# Tuning a minibinder against FliW

The target was the flagellar assembly factor FliW from Nocardioides.

Target sequence: MSDLPVIEFVEPMLGFPQLHDFALVELDEAGVLCALRSLEEPQVRFLVTAPHAFFPGYEPEIDDSTVSELDITQVEEVLLLVVVNAGRSLAESSANLVAPVVLNTRTRRARQVILDDPSLTIAAPLVPA

Starting minibinder: MSFEELIKKAVKDFLDEEDKEDYIIFALLLLLIYDAYIKLDGKDPEKNKERFKDALKELEEFLKKRPNLSESIKEFKENIKKEFEKKFQ

The predicted pose of the binder on its target:
């Protein structure tokens, strides 16, 4: 068995309303090197990273509707991922903090949420300038 | 060995002697290499070929200060160059 577990998006990623099933490609245990690969259109991949190590103050609140949709029963089930925009260099690479992906690792259900916090940016630098 | 397996091995080989901040930079550099590689078959192969070369150069600059790490991932560096040559002959 070489296939990764299927991640079901209960609401699709922005711009890709037809894509519902993804595999999470985890290239490291710390969650720095990850991708979401579409099973329906395998050429579609989103680079994602766990934001904790890069943005220690980034603790978005998950609203009750998302907790219900993803069947979250414990905080330990939650994996928070942010989309990485890989630039020409590390200095030009960024993460979208406005629209994280919330994944329940137990149920393998996920969705992208849009945060209503004006201090957040869609292009947060991954490394200091 | 697949490209993803090469990346996983390089990450695994890193953990012997390096600190956490160096790991994060190393992993991000591998992410840049990975992104450029998977896009070589896409719409703009020349742009992504240059991105791949740029990411490798940035990795080599990072490794200049870390000779033990550079030696421990020597096999990864050799295999990455082979995979690049296979894609572009």
């Amino acid at each position: 068995m070489s296939d990764l577990p299927v991640i079901e998006f209960v609401e699709p990623m922005l711009g890709f309303p037809q894509l519902h099933d993804f595999a999470l490609v985890e290239l490291d245990e710390a969650g720095v090197l990850c991708a979401l690969r579409s099973l329906e259109e395998p050429q579609v991949r989103f680079l994602v990273t766990a934001p904790h190590a890069f943005f220690p103050g980034y603790e978005p609140e998950i609203d009750d509707s998302t907790v219900s949709e993803l069947d979250i029963t414990q905080v330990e089930e939650v994996l928070l991922l942010v989309v990485v925009n890989a630039g020409r260099s590390l200095a030009e690479s960024s993460a979208n903090l406005v629209a994280p992906v919330v994944l329940n690792t137990r149920t393998r259900r996920a969705r992208q949420v849009i945060l209503d916090d004006p201090s957040l940016t869609i292009a947060a630098p991954l490394v200091p300038a | 060995m697949s490209f993803e397996e090469l990346i996983k091995k390089a990450v695994k080989d890193f953990l012997d002697e390096e600190d956490k901040e160096d790991y994060i930079i190393f992993a991000l550099l591998l992410l840049l290499i990975y992104d450029a590689y998977i896009k070589l078959d896409g719409k703009d192969p020349e742009k992504n070929k240059e991105r791949f070369k740029d990411a490798l150069k940035e990795l080599e600059e990072f490794l200049k200060k870390r000779p033990n790490l550079s030696e421990s991932i020597k096999e990864f560096k050799e295999n990455i160059k082979k995979e690049f040559e296979k894609k572009f002959q």

Every structure and binding outcome here came from computed models of the complex, and none was measured.

## Helix 2 and its neighbours

Here's what L30Y+L31I, in binder helix 2, did to the starting design: it sharply lowered predicted affinity. In the parent (the best design so far), both leucines touched target L33, and L31 also reached target L47 and V84. The mutant could not be placed reliably, so a poor fit for the bulky tyrosine or the β-branched isoleucine is only a guess.

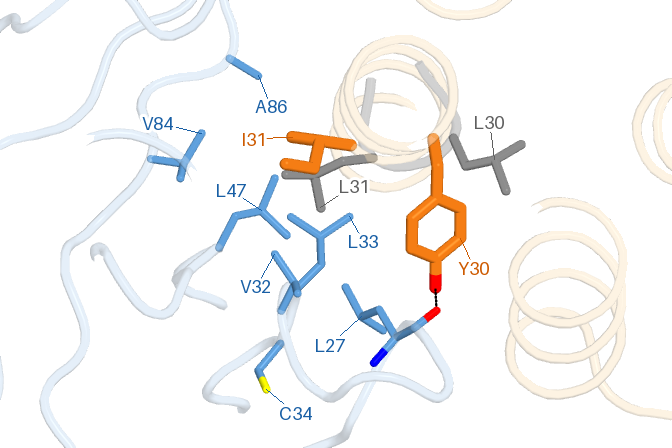
L31I and L30Y near target L33, L47 and V84, with old side chains in gray, new ones in orange and target residues in blue. Each close-up shows one of several predicted models, with close polar atoms joined by dashes; the text follows the consensus of the predictions, so the two can differ.

L29D+Y34L+D54E greatly weakened predicted binding. Binder L29 had rested on target L90, binder Y34 had lain against target L27 and L47 while hydrogen-bonding to target R45, and D54 in binder helix 3 had formed a salt bridge with target R88. No trustworthy complex emerged, perhaps because a charge now faced a leucine, or because the tyrosine was gone.

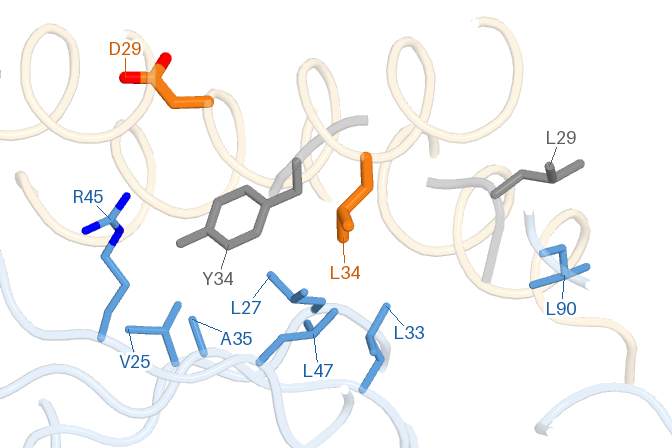
Y34L and L29D with target L27, R45, L47 and L90.

The model suggested that L29W+E58L left affinity far lower than before. The tryptophan kept position 29's contact with target L90. In binder helix 3, E58 had touched target S89 and L90 and hydrogen-bonded to the latter's backbone. A leucine side chain cannot make that bond, and this one found no lasting contact, which may have contributed.

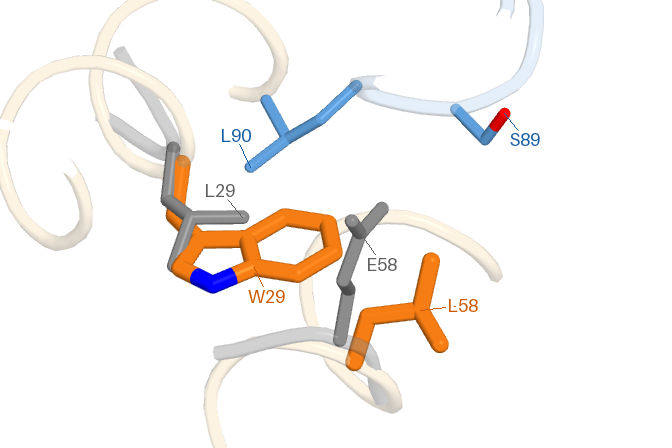
E58L and L29W beside target S89 and L90.

The predicted effect of Y23F+Y34I was much weaker binding. Binder Y23 had sat against target loop residues D28 and A30, hydrogen-bonding to the aspartate. The changes removed its hydroxyl and the whole phenol that position 34 offered to target L27, R45 and L47. With no dependable pose, the two losses could not be weighed separately.

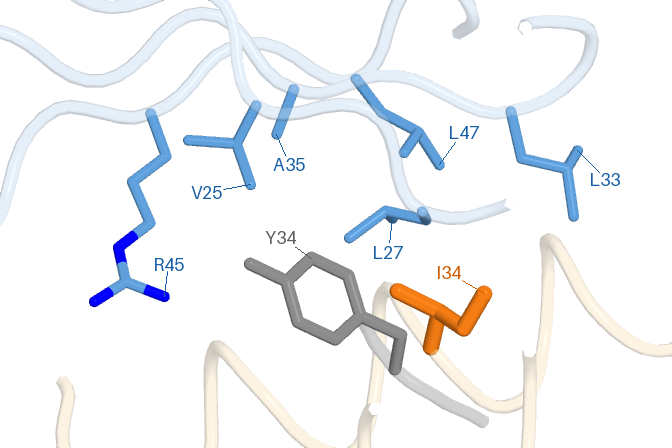
Y34I with target L27, R45 and L47.

When L31F+Y34E was introduced, the computed verdict for binding was severe impairment. The binder's placement became uncertain. Glutamate might in principle pair with target R45, but it would be a poor substitute for a ring lying against target L27 and L47. The phenylalanine's own effect was impossible to read.

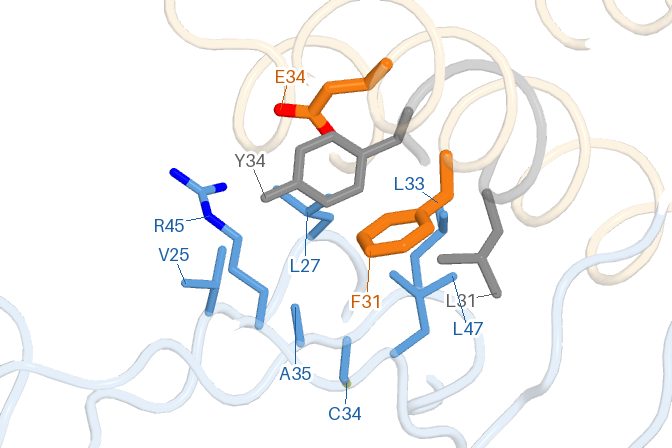
L31F and Y34E, overlaid on the parent's pose, near target L27, L33, R45 and L47.

## Around target L27 and L33

Here's what I7V+K8I+L30V did: it cut predicted affinity steeply. In binder helix 1, I8 still met target L27, but the shorter V7 only grazed it, and V30 in helix 2 let go of target L33. Binder E4 and A27 also lost their packing against target L27 and V32, respectively. The valines may have been too short for this hydrophobic surface.

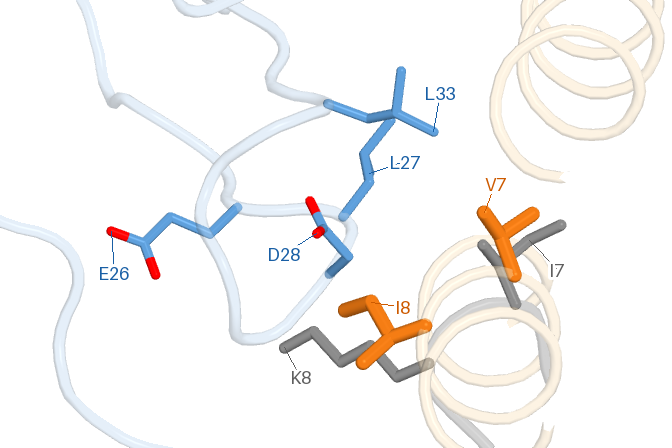
K8I and I7V with target E26, L27, D28 and L33.

L31K+Y34F weakened modelled binding by a wide margin. No convincing pose was found. Lysine would bring a charge among target L33, L47 and V84, where burying it should be costly, while phenylalanine lacks the hydroxyl to bond with target R45.

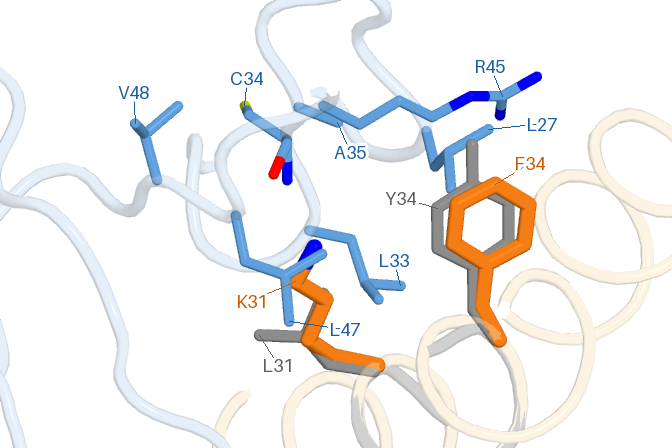
L31K and Y34F, overlaid on the parent's pose, with target L27, L33, R45 and L47.

## The target's L90 loop

The model suggested that L29Y+E58D left affinity about where it was, and the starting design remained the parent. Binder Y29 still leaned on target L90, but binder I25 lost that contact, and the shorter D58 no longer held the loop. E58's contacts were therefore dispensable here, unless the tyrosine compensated, so their loss alone may not explain L29W+E58L.

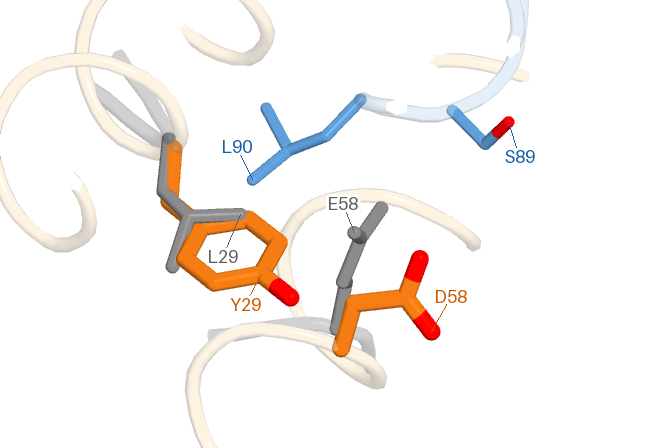
E58D and L29Y beside target S89 and L90.

The expected effect of L30F+E58L was far weaker binding. The mutant put a larger ring where binder L30 had met target L33, and again removed the acid that bonded to the backbone of target L90. Its pose was too uncertain to show which mattered.

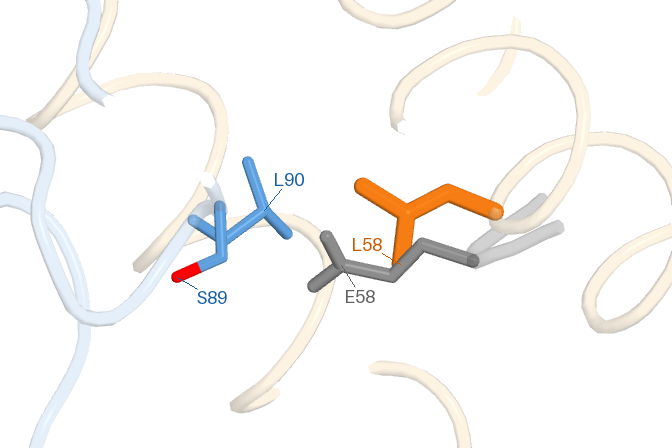
E58L, overlaid on the parent's pose, beside target S89 and L90.

## Helix 1 and target E26 to D28

With K8R+V11A, the predicted verdict for binding was improvement, and this mutant became the parent. Arginine kept the lysine's contact with target L27 and added a hydrogen bond to the backbone of target E26, a job that suits its long reach and multiple donors. Binder V11 had pressed on target D28, whereas alanine only brushed that area. Binder I25 also picked up target V127. The new bond is a plausible cause, though neither change was tested alone.

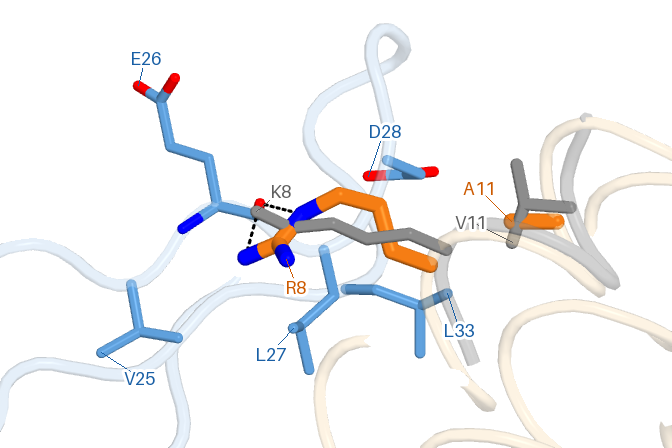
K8R and V11A with target E26, L27, D28 and L33.

## The hydrophobic face of helix 2

Here's what I24K+L31S+Y34K did to the new parent: it drastically lowered expected affinity. Binder I24 had covered target F54, while binder L31 and Y34 had shared target L47. Charged or small polar replacements probably spoiled this oily face, although there was no reliable complex to inspect.

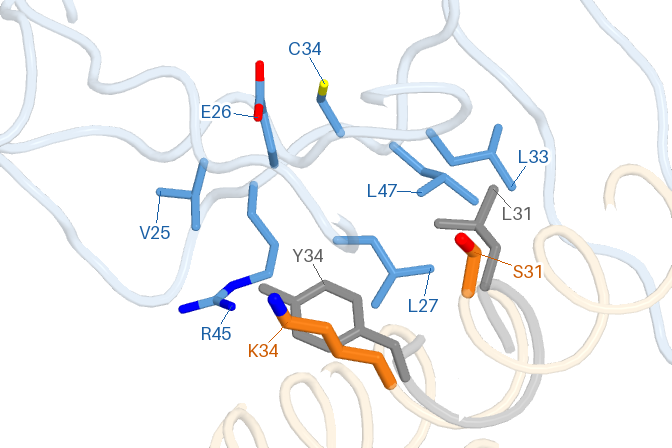
L31S and Y34K with target L27, L33, R45 and L47.

L28A+L32M strengthened predicted binding, and both changes were carried forward. Binder A28 kept target F54 and L126 but gave up target V32 and L90. The flexible M32 kept target S89 and L90 but not A86. Meanwhile, binder A27 and L31 gained target F54, the alanine leaving target V32, and binder Y23 traded its hydrogen bond and packing with target D28 for contact with target A53. Less bulk at position 28 may have let the helix settle toward target F54.

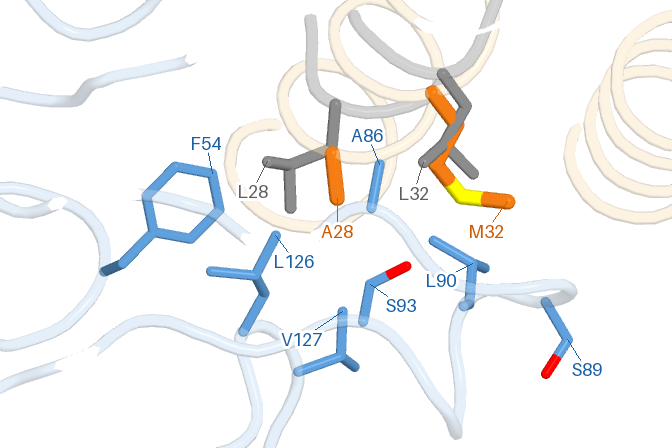
L32M and L28A with target F54, S89, L90 and L126.

## The flanking helices and the central patch

The model suggested that E4D+L29I left affinity lower than before. Binder D4 still touched target L27, and binder I29 still touched target L90. Elsewhere, binder Y23 regained its bond to target D28 but left target A53, while binder I25 and A27 lost target V127 and F54, respectively. A small shift of helix 2 may have been responsible.

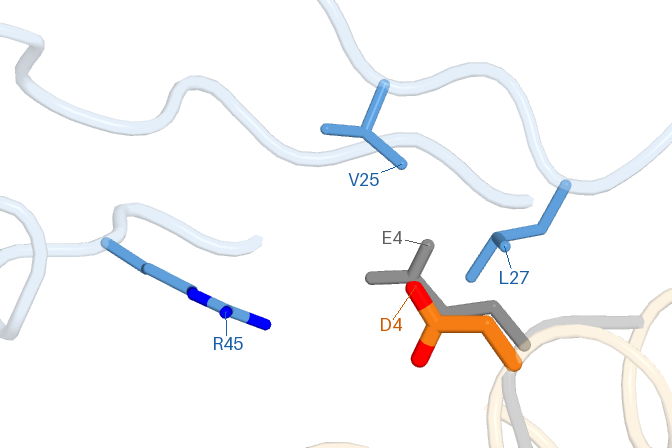
E4D with target V25, L27 and R45.

The predicted effect of A11S+D54R was that binding got much weaker. Before and after, binder position 11 only skimmed target L27, D28 and L33, and position 54 hardly reached target R88. The contacts elsewhere shifted just as with E4D+L29I, so they don't explain the larger drop. Repulsion between the two arginines is one possibility.

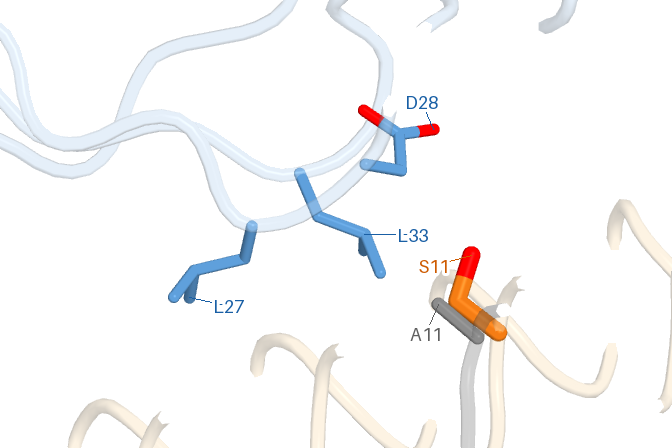
A11S with target L27, D28 and L33.

When D35L+E58F was introduced, the modelled verdict for binding was heavy impairment. Binder D35 had lain against target L47 and A86, and binder E58 had bonded to the backbone of target L90. No credible pose remained, hinting that hydrophobic side chains did not suit one or both positions.

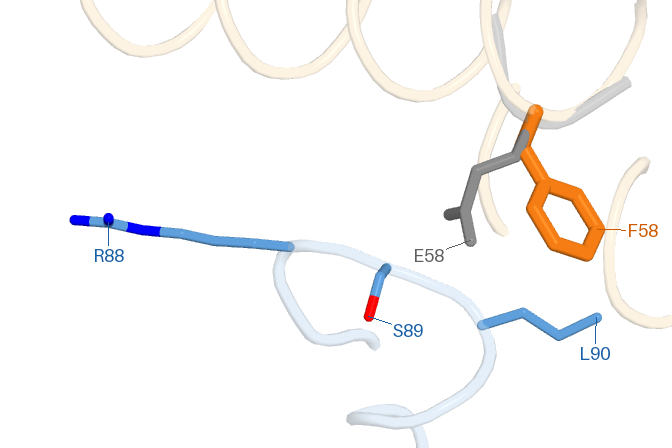
E58F beside target R88, S89 and L90.

Here's what L31F+D54E+F88I did: it raised predicted affinity, and the changes were kept. Binder F31 retained target L33, L47 and F54 and also reached target T49 and V84, apparently filling the patch better. The longer E54 formed a salt bridge with target R88, which the parent's aspartate had scarcely touched. Binder position 88, in helix 4, had no stable target contact either way.

Binder A11 and Y23 engaged target D28, while the contacts of binder Y23, I25 and A27 with target A53, V127 and F54 disappeared, so those were evidently not essential. L31F and D54E had each appeared in a losing mutant that also replaced binder Y34, a reminder that one change can be masked by its companions.

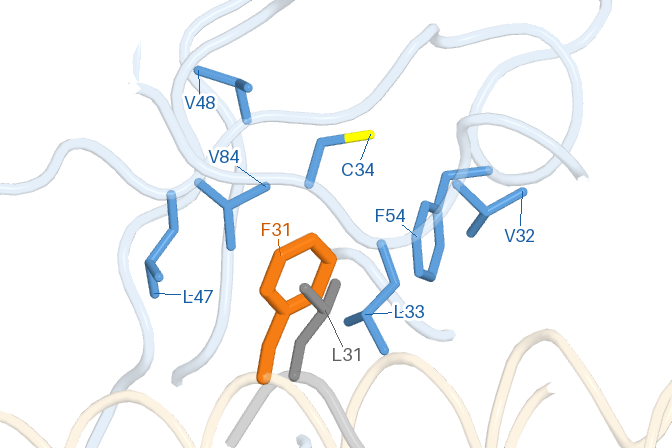
L31F with target L33, L47, F54 and V84.

## What FliW wants from a binder

The best design carried K8R+V11A+L28A+L31F+L32M+D54E+F88I. Its interface was modelled with confidence, and its predicted binding was far better than the starting design's.

Final sequence: MSFEELIRKAAKDFLDEEDKEDYIIFAALLFMIYDAYIKLDGKDPEKNKERFKEALKELEEFLKKRPNLSESIKEFKENIKKEFEKKIQ

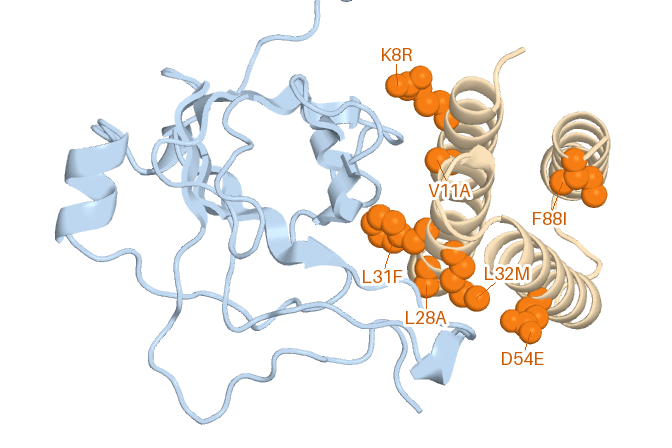
The whole final complex, with the target in pale blue, the binder in pale orange and side chains that differ from the start as orange spheres.

The predictions favored a hydrophobic face on binder helix 2: phenylalanine at 31 against target L33, L47, F54 and V84, supported by I24, L30, and the pairing of a small A28 with a flexible M32. They also favored tyrosine at 34, which both covered target leucines and bonded to target R45. Every mutant that replaced it fared far worse, though always with other changes.

Around that core, the models preferred long polar side chains on the binder: arginine at 8 for the backbone of target E26, glutamate at 54 for target R88, and an acid at 58 beside the target's L90 loop. They disfavored mutants with charged or small polar residues on the hydrophobic face, replacements for L30, arginine at 54, or a hydrophobic residue at 58. Because changes always came in groups, each single-position preference remains an inference.